# Tuning a nanobody against a viral glutaredoxin domain

The target is a glutaredoxin domain-containing protein from Lenusvirus. Its binding site spans several strands bearing hydrophobic side chains and a neighbouring acidic, partly helical stretch.

Target sequence: MTQKVLTTVYRKDNCSQCRMTLKTMDKYDIHPLIANISDLSDDEIEGLKEKGMGHAPIVTFSYLREDKGVSVSETGLWSGFQVDEIKKLSKLYKDGAKWKNRSSEN

Starting nanobody: QVQLQESGGGLVQAGGSLRLSCAASGRTFFLPAQGWFRQAPGKEREFVAAIERIGGSTNYADSVKGRFTISRDNAKNTVYLQMNSLKPEDTAVYYCAASLGLDIVEYIDYWGQGTQVTVSS

Predicted structure:
């Protein structure tokens, strides 16, 4: 049974909060996918702004837990540099949830 | 919650082409991988093609390599399957699929309702 965590950081140029987020994630051994705000659709950006999440970076994560043969998908989302969110996310990674990507890539 | 809507299915003669579309709506920024599966009558649903949202990496079933092309329009949040050189054995219901992870073959979190593709001889 494995728990897999996938984190994506949508950043932009000249963004101090993006740099602090990535640096802090590296400190906690979190290595997210790096994307750009331009990778989000217009509708996705509008929806985030309606939620008050108008500041880069946008951080998304998902994880799949398998418990007694049942898979449960969980997701999370925040905007800006959020140390408490990064700490919470690092605990999910410590539960042994990592992508096993090398041998199954083919 | 995410909704996936396929379109573009239909009847086509062998050797012809079709383009399927899958529009995604809802909490779509959690979907790093999307793709296509198909199910012919009396057979199990099988993988056809996948694309990653970030970087655009693609993967194809051996049976469709060189004939099918998956692509993505980020602004419209839409995934396409261009199907060329169609054969009768490509006849199936084609399903759009999406995953909260990168390995869409291993697990799928969302399915569309499917669109019928029929290839006549």
């Amino acid at each position: 049974m494995t728990q897999k965590v996938l984190t994506t950081v949508y950043r932009k140029d000249n963004c101090s909060q993006c740099r602090m987020t990535l640096k802090t994630m590296d400190k906690y051994d979190i290595h997210p996918l790096i994307a750009n705000i331009s990778d989000l659709s217009d509708d996705e950006i509008e929806g985030l702004k309606e939620k008050g999440m108008g500041h880069a970076p946008i951080v998304t994560f998902s994880y799949l837990r398998e418990d007694k043969g049942v898979s449960v998908s969980e997701t999370g989302l925040w905007s800006g540099f959020q140390v408490d969110e990064i700490k919470k996310l690092s605990k999910l990674y410590k539960d042994g949830a990592k992508w096993k990507n090398r041998s199954s890539e083919n | 919650q995410v909704q996936l809507q396929e379109s573009g299915g239909g009847l086509v003669q062998a050797g012809g082409s079709l383009r399927l579309s899958c529009a995604a709506s809802g909490r779509t920024f959690f979907l790093p991988a999307q793709g296509w599966f198909r199910q012919a009558p009396g057979k199990e649903r099988e993988f056809v093609a996948a694309i990653e949202r970030i970087g655009g990496s693609t993967n194809y079933a051996d049976s469709v390599k060189g004939r099918f092309t998956i692509s993505r329009d980020n602004a419209k949040n839409t995934v396409y399957l261009q199907m060329n050189s169609l054969k009768p054995e490509d006849t199936a219901v084609y399903y759009c699929a999406a995953s909260l992870g990168l390995d869409i073959v291993e697990y799928i979190d969302y399915w569309g309702q499917g669109t019928q593709v029929t290839v006549s001889s």

Every structure and binding outcome here comes from computation, not measurement. Residues are numbered sequentially along each chain, without an antibody scheme. Each trial mutates the parent, the best nanobody so far.

## 1. G101F and D103E

In the binder's CDR3 loop, G101 only grazes target L6, and D103 has no lasting contact. Do G101F and D103E strengthen or weaken the complex?

They strengthen it in the prediction, and both are kept. F101 rests against target K4, S62, Y63 and L64, while E103 forms a salt bridge with K4. The ring's added surface and the longer acid's reach could each contribute.

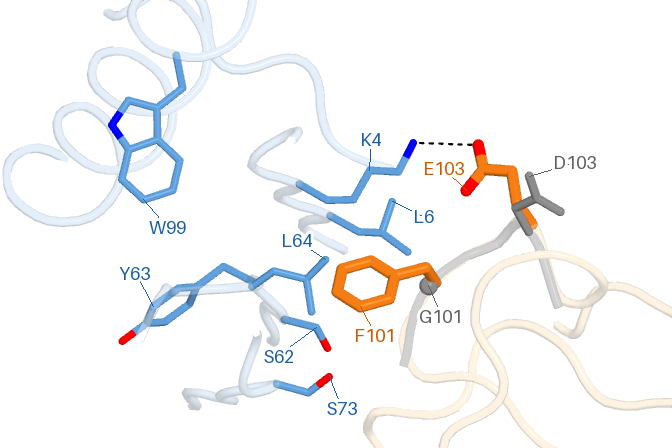
G101F and D103E, with old side chains gray, new ones orange, and target residues including K4, S62, Y63 and L64 blue. Dashes in these pictures mark polar contacts in a single prediction; a bond that most other predictions lack is treated as absent in the text.

## 2. T28R and P32M

In CDR1, T28 hydrogen-bonds to target E44, and P32 sits against target L6. Do T28R and P32M make a better or a worse binder?

A far worse one is predicted, with no reliable placement on the target. Arginine may be too bulky despite its complementary charge, or losing proline may loosen the loop.

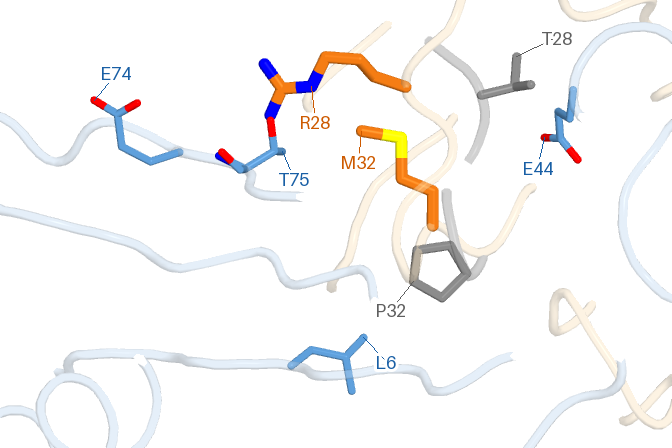
T28R and P32M overlaid on the parent's pose, with target L6 and E44.

## 3. D109N

Binder D109, in CDR3, hydrogen-bonds to target S73. Is D109N affinity-enhancing, affinity-reducing or neutral?

It is predicted to be strongly affinity-reducing. N109 holds no steady contact. A neutral amide generally accepts hydrogen bonds less strongly than a carboxylate, but that lost bond hardly explains so large a drop.

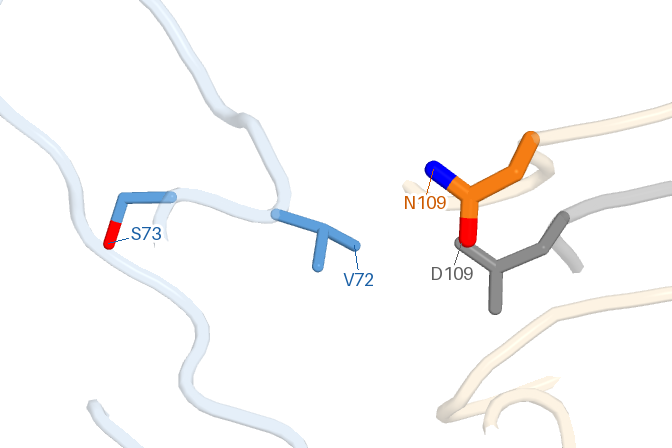
D109N with target V72 and S73.

## 4. P32I, R53H, L100G and Y107S

Binder P32 touches target L6, and R53 in CDR2 pairs with target E44. In CDR3, L100 meets target T75 and bonds through its backbone to target S62, while Y107 lies against target L64. How do P32I, R53H, L100G and Y107S change affinity?

They sharply lower predicted affinity and leave the pose uncertain. Trimming hydrophobic side chains and removing a charge probably weakens several footholds at once.

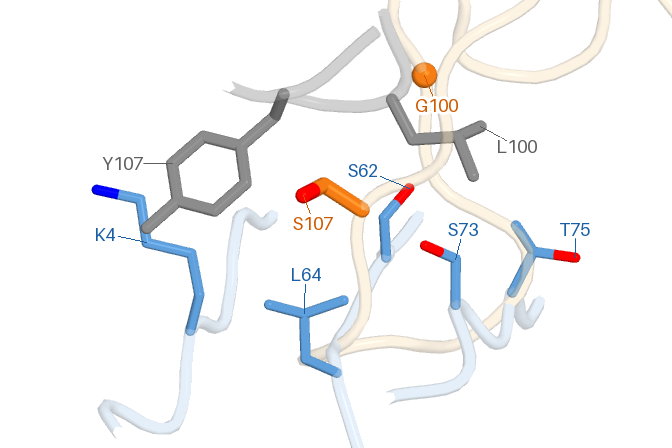
Y107S and L100G overlaid on the parent's pose, with target S62, L64 and T75.

## 5. F29I

F29 in CDR1 leans on target E44 and L48, with backbone hydrogen bonds to target Y10 and E44. Does F29I favour binding or disfavour it?

It favours modelled binding and joins the parent. I29 loses the bond to Y10, keeps the other contacts, and adds target L40 and T60. A branched side chain seems to fit this largely hydrophobic patch better than a flat ring.

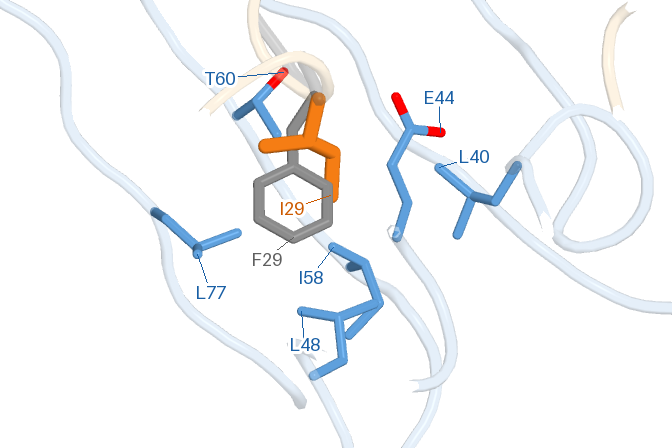
F29I with target L40, E44, L48 and T60.

## 6. D109N

The parent now carries I29, and its D109 still bonds to target S73. Does D109N strengthen or weaken this complex?

It does neither in the prediction, so the parent stays. This time N109 keeps the hydrogen bond, suggesting that charge is not essential here. The contrast with trial 3 may reflect the changed background or uncertainty in the modelling.

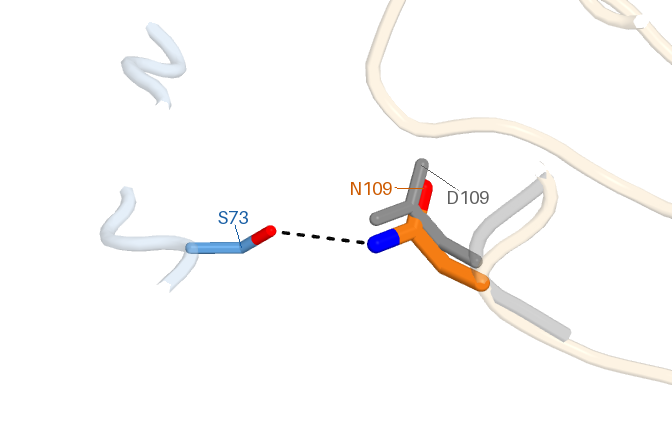
D109N with target S73.

## 7. R27F, F30T, L100Y and F101Y

In CDR1, R27 hydrogen-bonds to target T75, and F30 covers target T60, T75, G76 and L77. Binder L100 meets target S62 and T75, while F101 spans target L6 and S62 to L64. Would you expect a better or a worse binder from R27F, F30T, L100Y and F101Y?

The prediction is a much worse binder, without a dependable pose. Losing the broad F30 ring is one plausible cause, but the mutations cannot be separated.

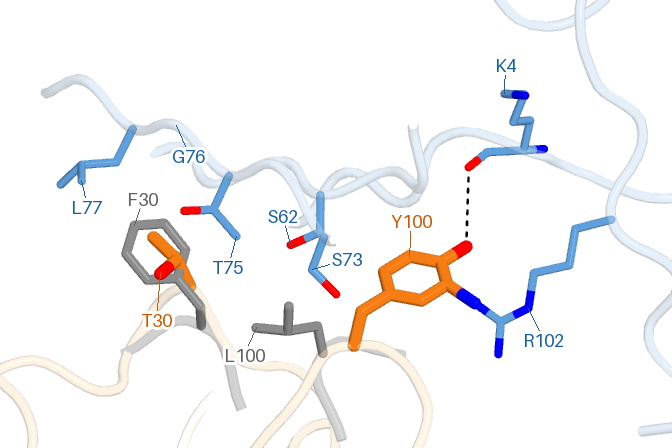
F30T and L100Y with target S62, T75, G76 and L77.

## 8. F101D and D109F

Binder F101 covers target L6 and S62 to L64, and D109 bonds to target S73. Are F101D and D109F together affinity-enhancing, affinity-reducing or neutral?

They are computed to be affinity-reducing. D101 touches target L64 and forms a salt bridge with target K4, but F109 finds no partner and binder L100 leaves target T75. The new charge pair apparently cannot repay the lost contacts.

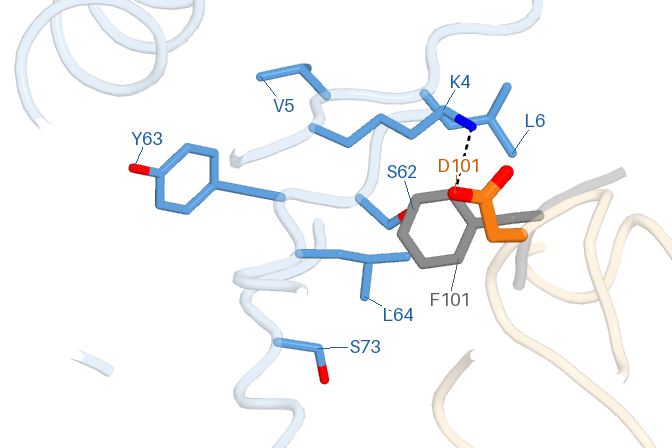
F101D with target K4, L6 and L64.

## 9. R27G, F30G, R53K and I54E

Binder R27 bonds to target T75, and F30 covers the patch around it. In CDR2, R53 pairs with target E44, and I54 touches target L33 and A35. What do R27G, F30G, R53K and I54E do to affinity?

They are expected to lower it greatly, and no trustworthy pose emerges. The glycines remove side chains and may slacken CDR1, while glutamate probably suits the nonpolar patch poorly.

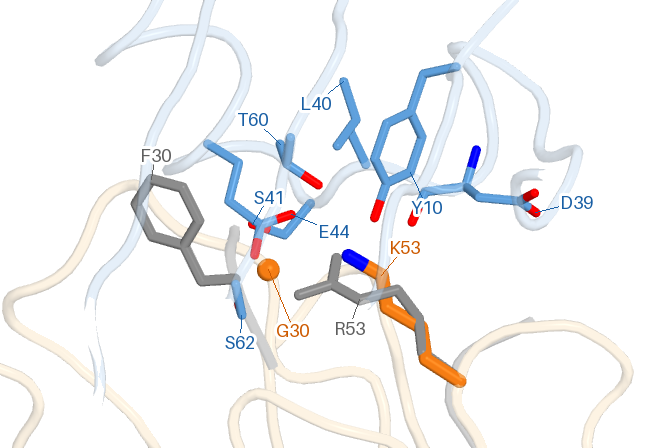
F30G and R53K overlaid on the parent's pose, with target D39, E44 and T60.

## 10. P32W and Y107Q

Binder P32 contacts target L6, and Y107 rests on target K4 and L64. Do P32W and Y107Q favour binding or disfavour it?

They heavily disfavour predicted binding. The nanobody shifts, with W32 meeting target K49 and Q107 only brushing target K12. Binder L100 and L102 lose target S62 and L33, respectively. Tryptophan may not fit the original position, or CDR3 may miss its tyrosine.

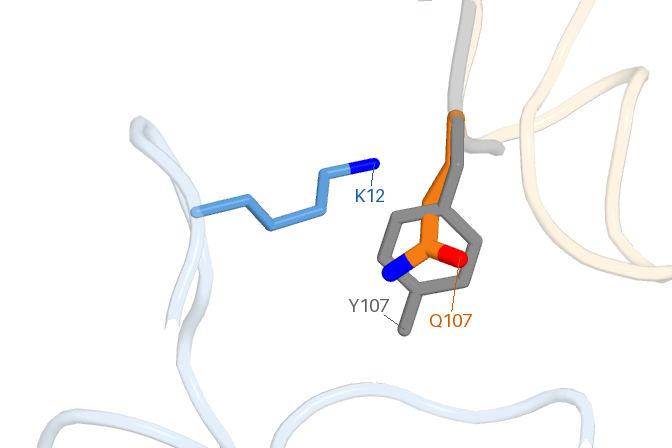
Y107Q with target K12, the parent overlaid on the variant's pose.

## 11. P32L and F101T

Binder P32 and F101 both touch target L6, and F101 also reaches target S62 to L64. Do P32L and F101T strengthen or weaken the complex?

Its modelled strength is about the same, and the parent stays. T101 retains only target L6, while L32 touches target L6 and L33. Binder R53 gains a bond to the backbone of target D39, but bonds to target S62 and S73 disappear. Gains and losses may cancel.

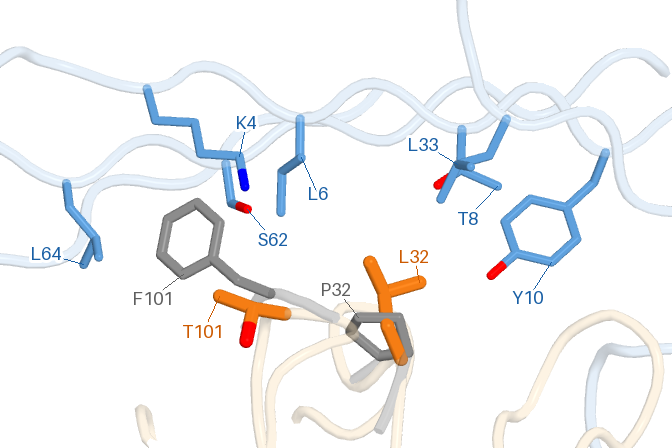
F101T and P32L with target L6, L33, S62 and L64.

## 12. F101D

The parent's F101 lies across target L6, S62, Y63 and L64. Does F101D alone give a better or a worse binder?

A far worse binder is predicted. D101 scarcely reaches target L6, the pose moves, and binder T28 and I29 lose their hydrogen bonds to target E44. A short, charged side chain probably cannot replace the ring's packing. Why the drop exceeds that in trial 8 is unclear.

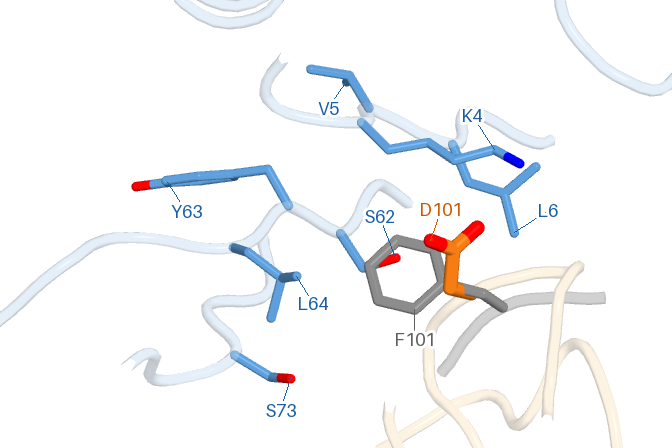
F101D with target L6, S62, Y63 and L64.

## 13. F101M

F101M replaces that same ring, over target L6 and S62 to L64, with a flexible hydrophobic chain. Is it affinity-enhancing, affinity-reducing or neutral?

It is affinity-reducing in the model. M101 touches target K4, V5, L6, S62 and L64, but not Y63. Binder R27 gains a salt bridge with target E50, while T28 and I29 lose their bonds to target E44. Hydrophobicity alone seems insufficient, and shape may matter too.

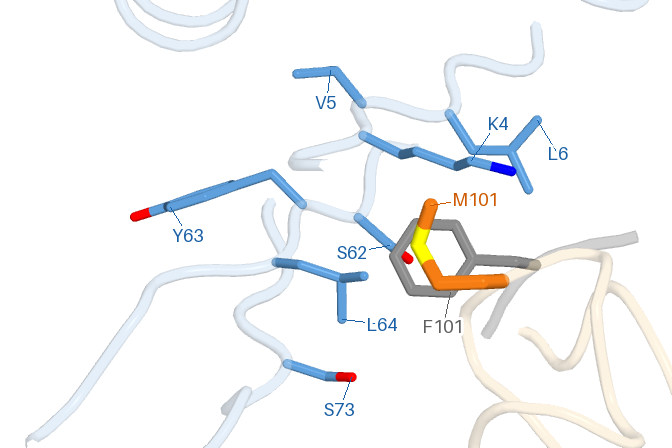
F101M with target K4, V5, L6 and S62 to L64.

## 14. R27L, F101L, Y107L and D109N

Binder R27 and D109 bond to target T75 and S73, respectively. F101 covers its usual patch, and Y107 touches target K4 and L64. How do R27L, F101L, Y107L and D109N change affinity?

They lower predicted affinity. L27 and N109 lack stable partners, L101 keeps only target L6, and L107 meets target L64, V70 and S71. Binder I29 and F30 also lose some packing. New contacts with target Y10 and D39 apparently fail to compensate.

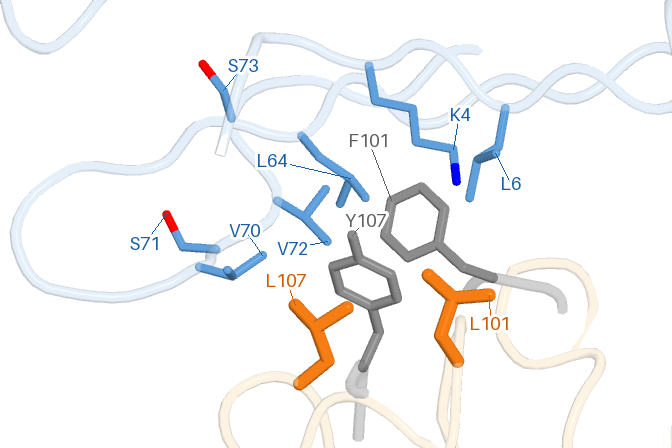
F101L and Y107L with target L6, L64, V70 and S71.

## 15. Q34M, E52L, I54V and V105R

Binder I54 rests on target L33 and A35, whereas Q34 in CDR1, E52 in CDR2 and V105 in CDR3 make no persistent contact. Do Q34M, E52L, I54V and V105R favour binding or disfavour it?

They favour predicted binding, and all are kept. V54 holds the same patch, and the other new residues still lack steady partners. Binder R53 gains a bond to the backbone of target D39, while L102 leaves target L33. These contacts explain little, though a more positive binder may suit the target's acidic stretch.

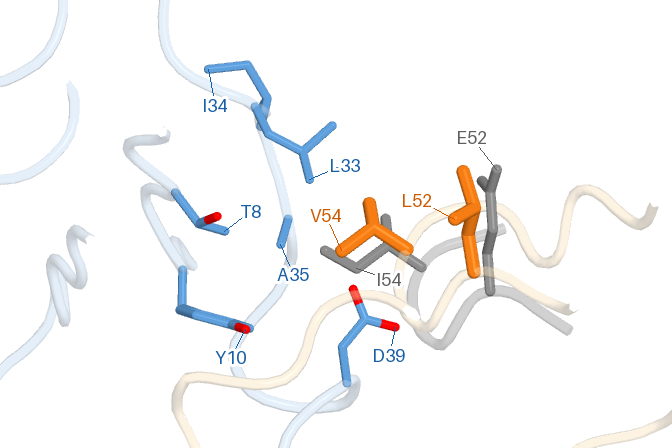
I54V and E52L with target L33, A35 and D39.

## 16. F30I and V54A

Binder F30 covers target T60, T75, G76 and L77, and V54 meets target L33 and A35. Do F30I and V54A strengthen or weaken the complex?

They greatly weaken the modelled complex, leaving its arrangement uncertain. Both shrink hydrophobic side chains, so either may leave a gap.

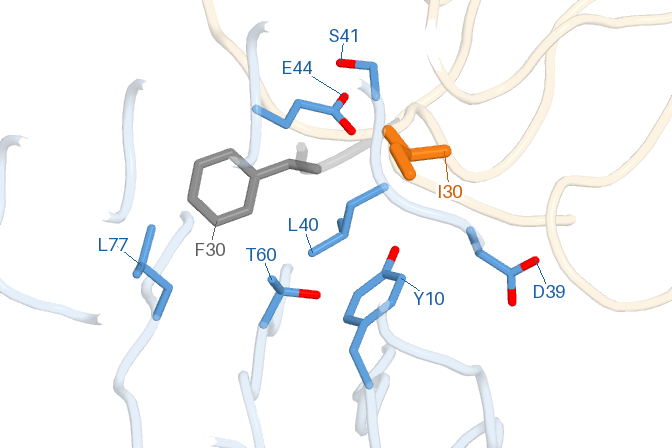
F30I overlaid on the parent's pose, with target T60 and L77.

## 17. T28L and Y107D

Binder T28 hydrogen-bonds to target E44, while Y107 now only skims target K4. Do T28L and Y107D make a better or a worse binder?

The prediction is a far worse one, in a shifted pose. L28 settles against target G47, L48, K51 and L77, D107 has no stable partner, and binder I29 loses target L40 and E44. Leucine lacks threonine's hydroxyl and may draw CDR1 out of place, although Y107D could also contribute.

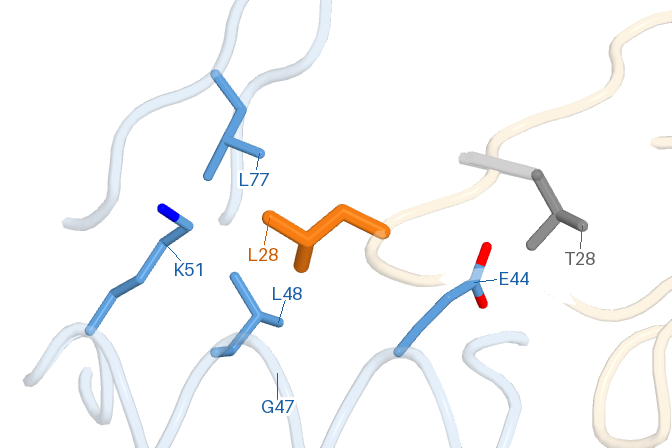
T28L with target E44, L48 and K51, the parent overlaid on the variant's pose.

## What this target wants from a binder

The best design comes from trial 15 and is predicted to bind far better than the start, with a confidently modelled interface. It carries F29I, Q34M, E52L, I54V, G101F, D103E and V105R.

Final nanobody: QVQLQESGGGLVQAGGSLRLSCAASGRTIFLPAMGWFRQAPGKEREFVAAILRVGGSTNYADSVKGRFTISRDNAKNTVYLQMNSLKPEDTAVYYCAASLFLEIREYIDYWGQGTQVTVSS

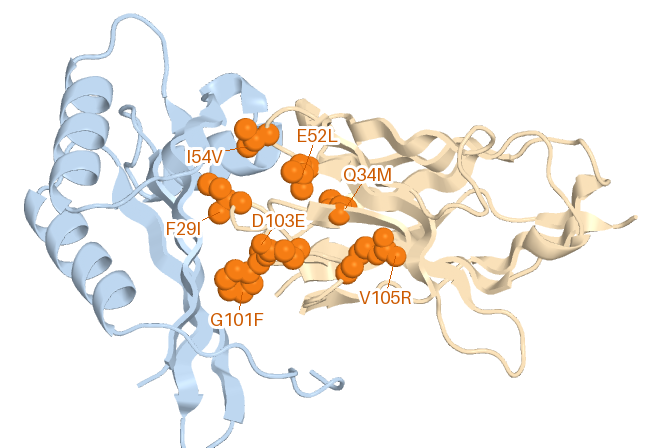
The final complex, with the target pale blue, the binder pale orange and side chains that differ from the start as orange spheres.

In CDR1, the predictions favour a branched hydrophobic I29 against target L40, L48 and T60. Beside it, the best design keeps the T28 hydroxyl for target E44 and the F30 ring over target T75 to L77. In CDR2, positive R53 engages target D39 and E44, and nonpolar V54 covers target L33 and A35. Every variant replacing T28, F30 or R53 fares far worse, though each also carries other mutations.

In CDR3, the predictions favour phenylalanine at 101 across target L6 and S62 to L64, accompanied by acidic E103 near target K4. Aspartate and methionine at 101 each fall short, while threonine holds level when paired with P32L.

The predictions argue against shrinking several hydrophobic anchors together or trading the ring at 101 for a negative charge. They also disfavour new contacts that come at the cost of CDR1's hydrogen bonds to target E44.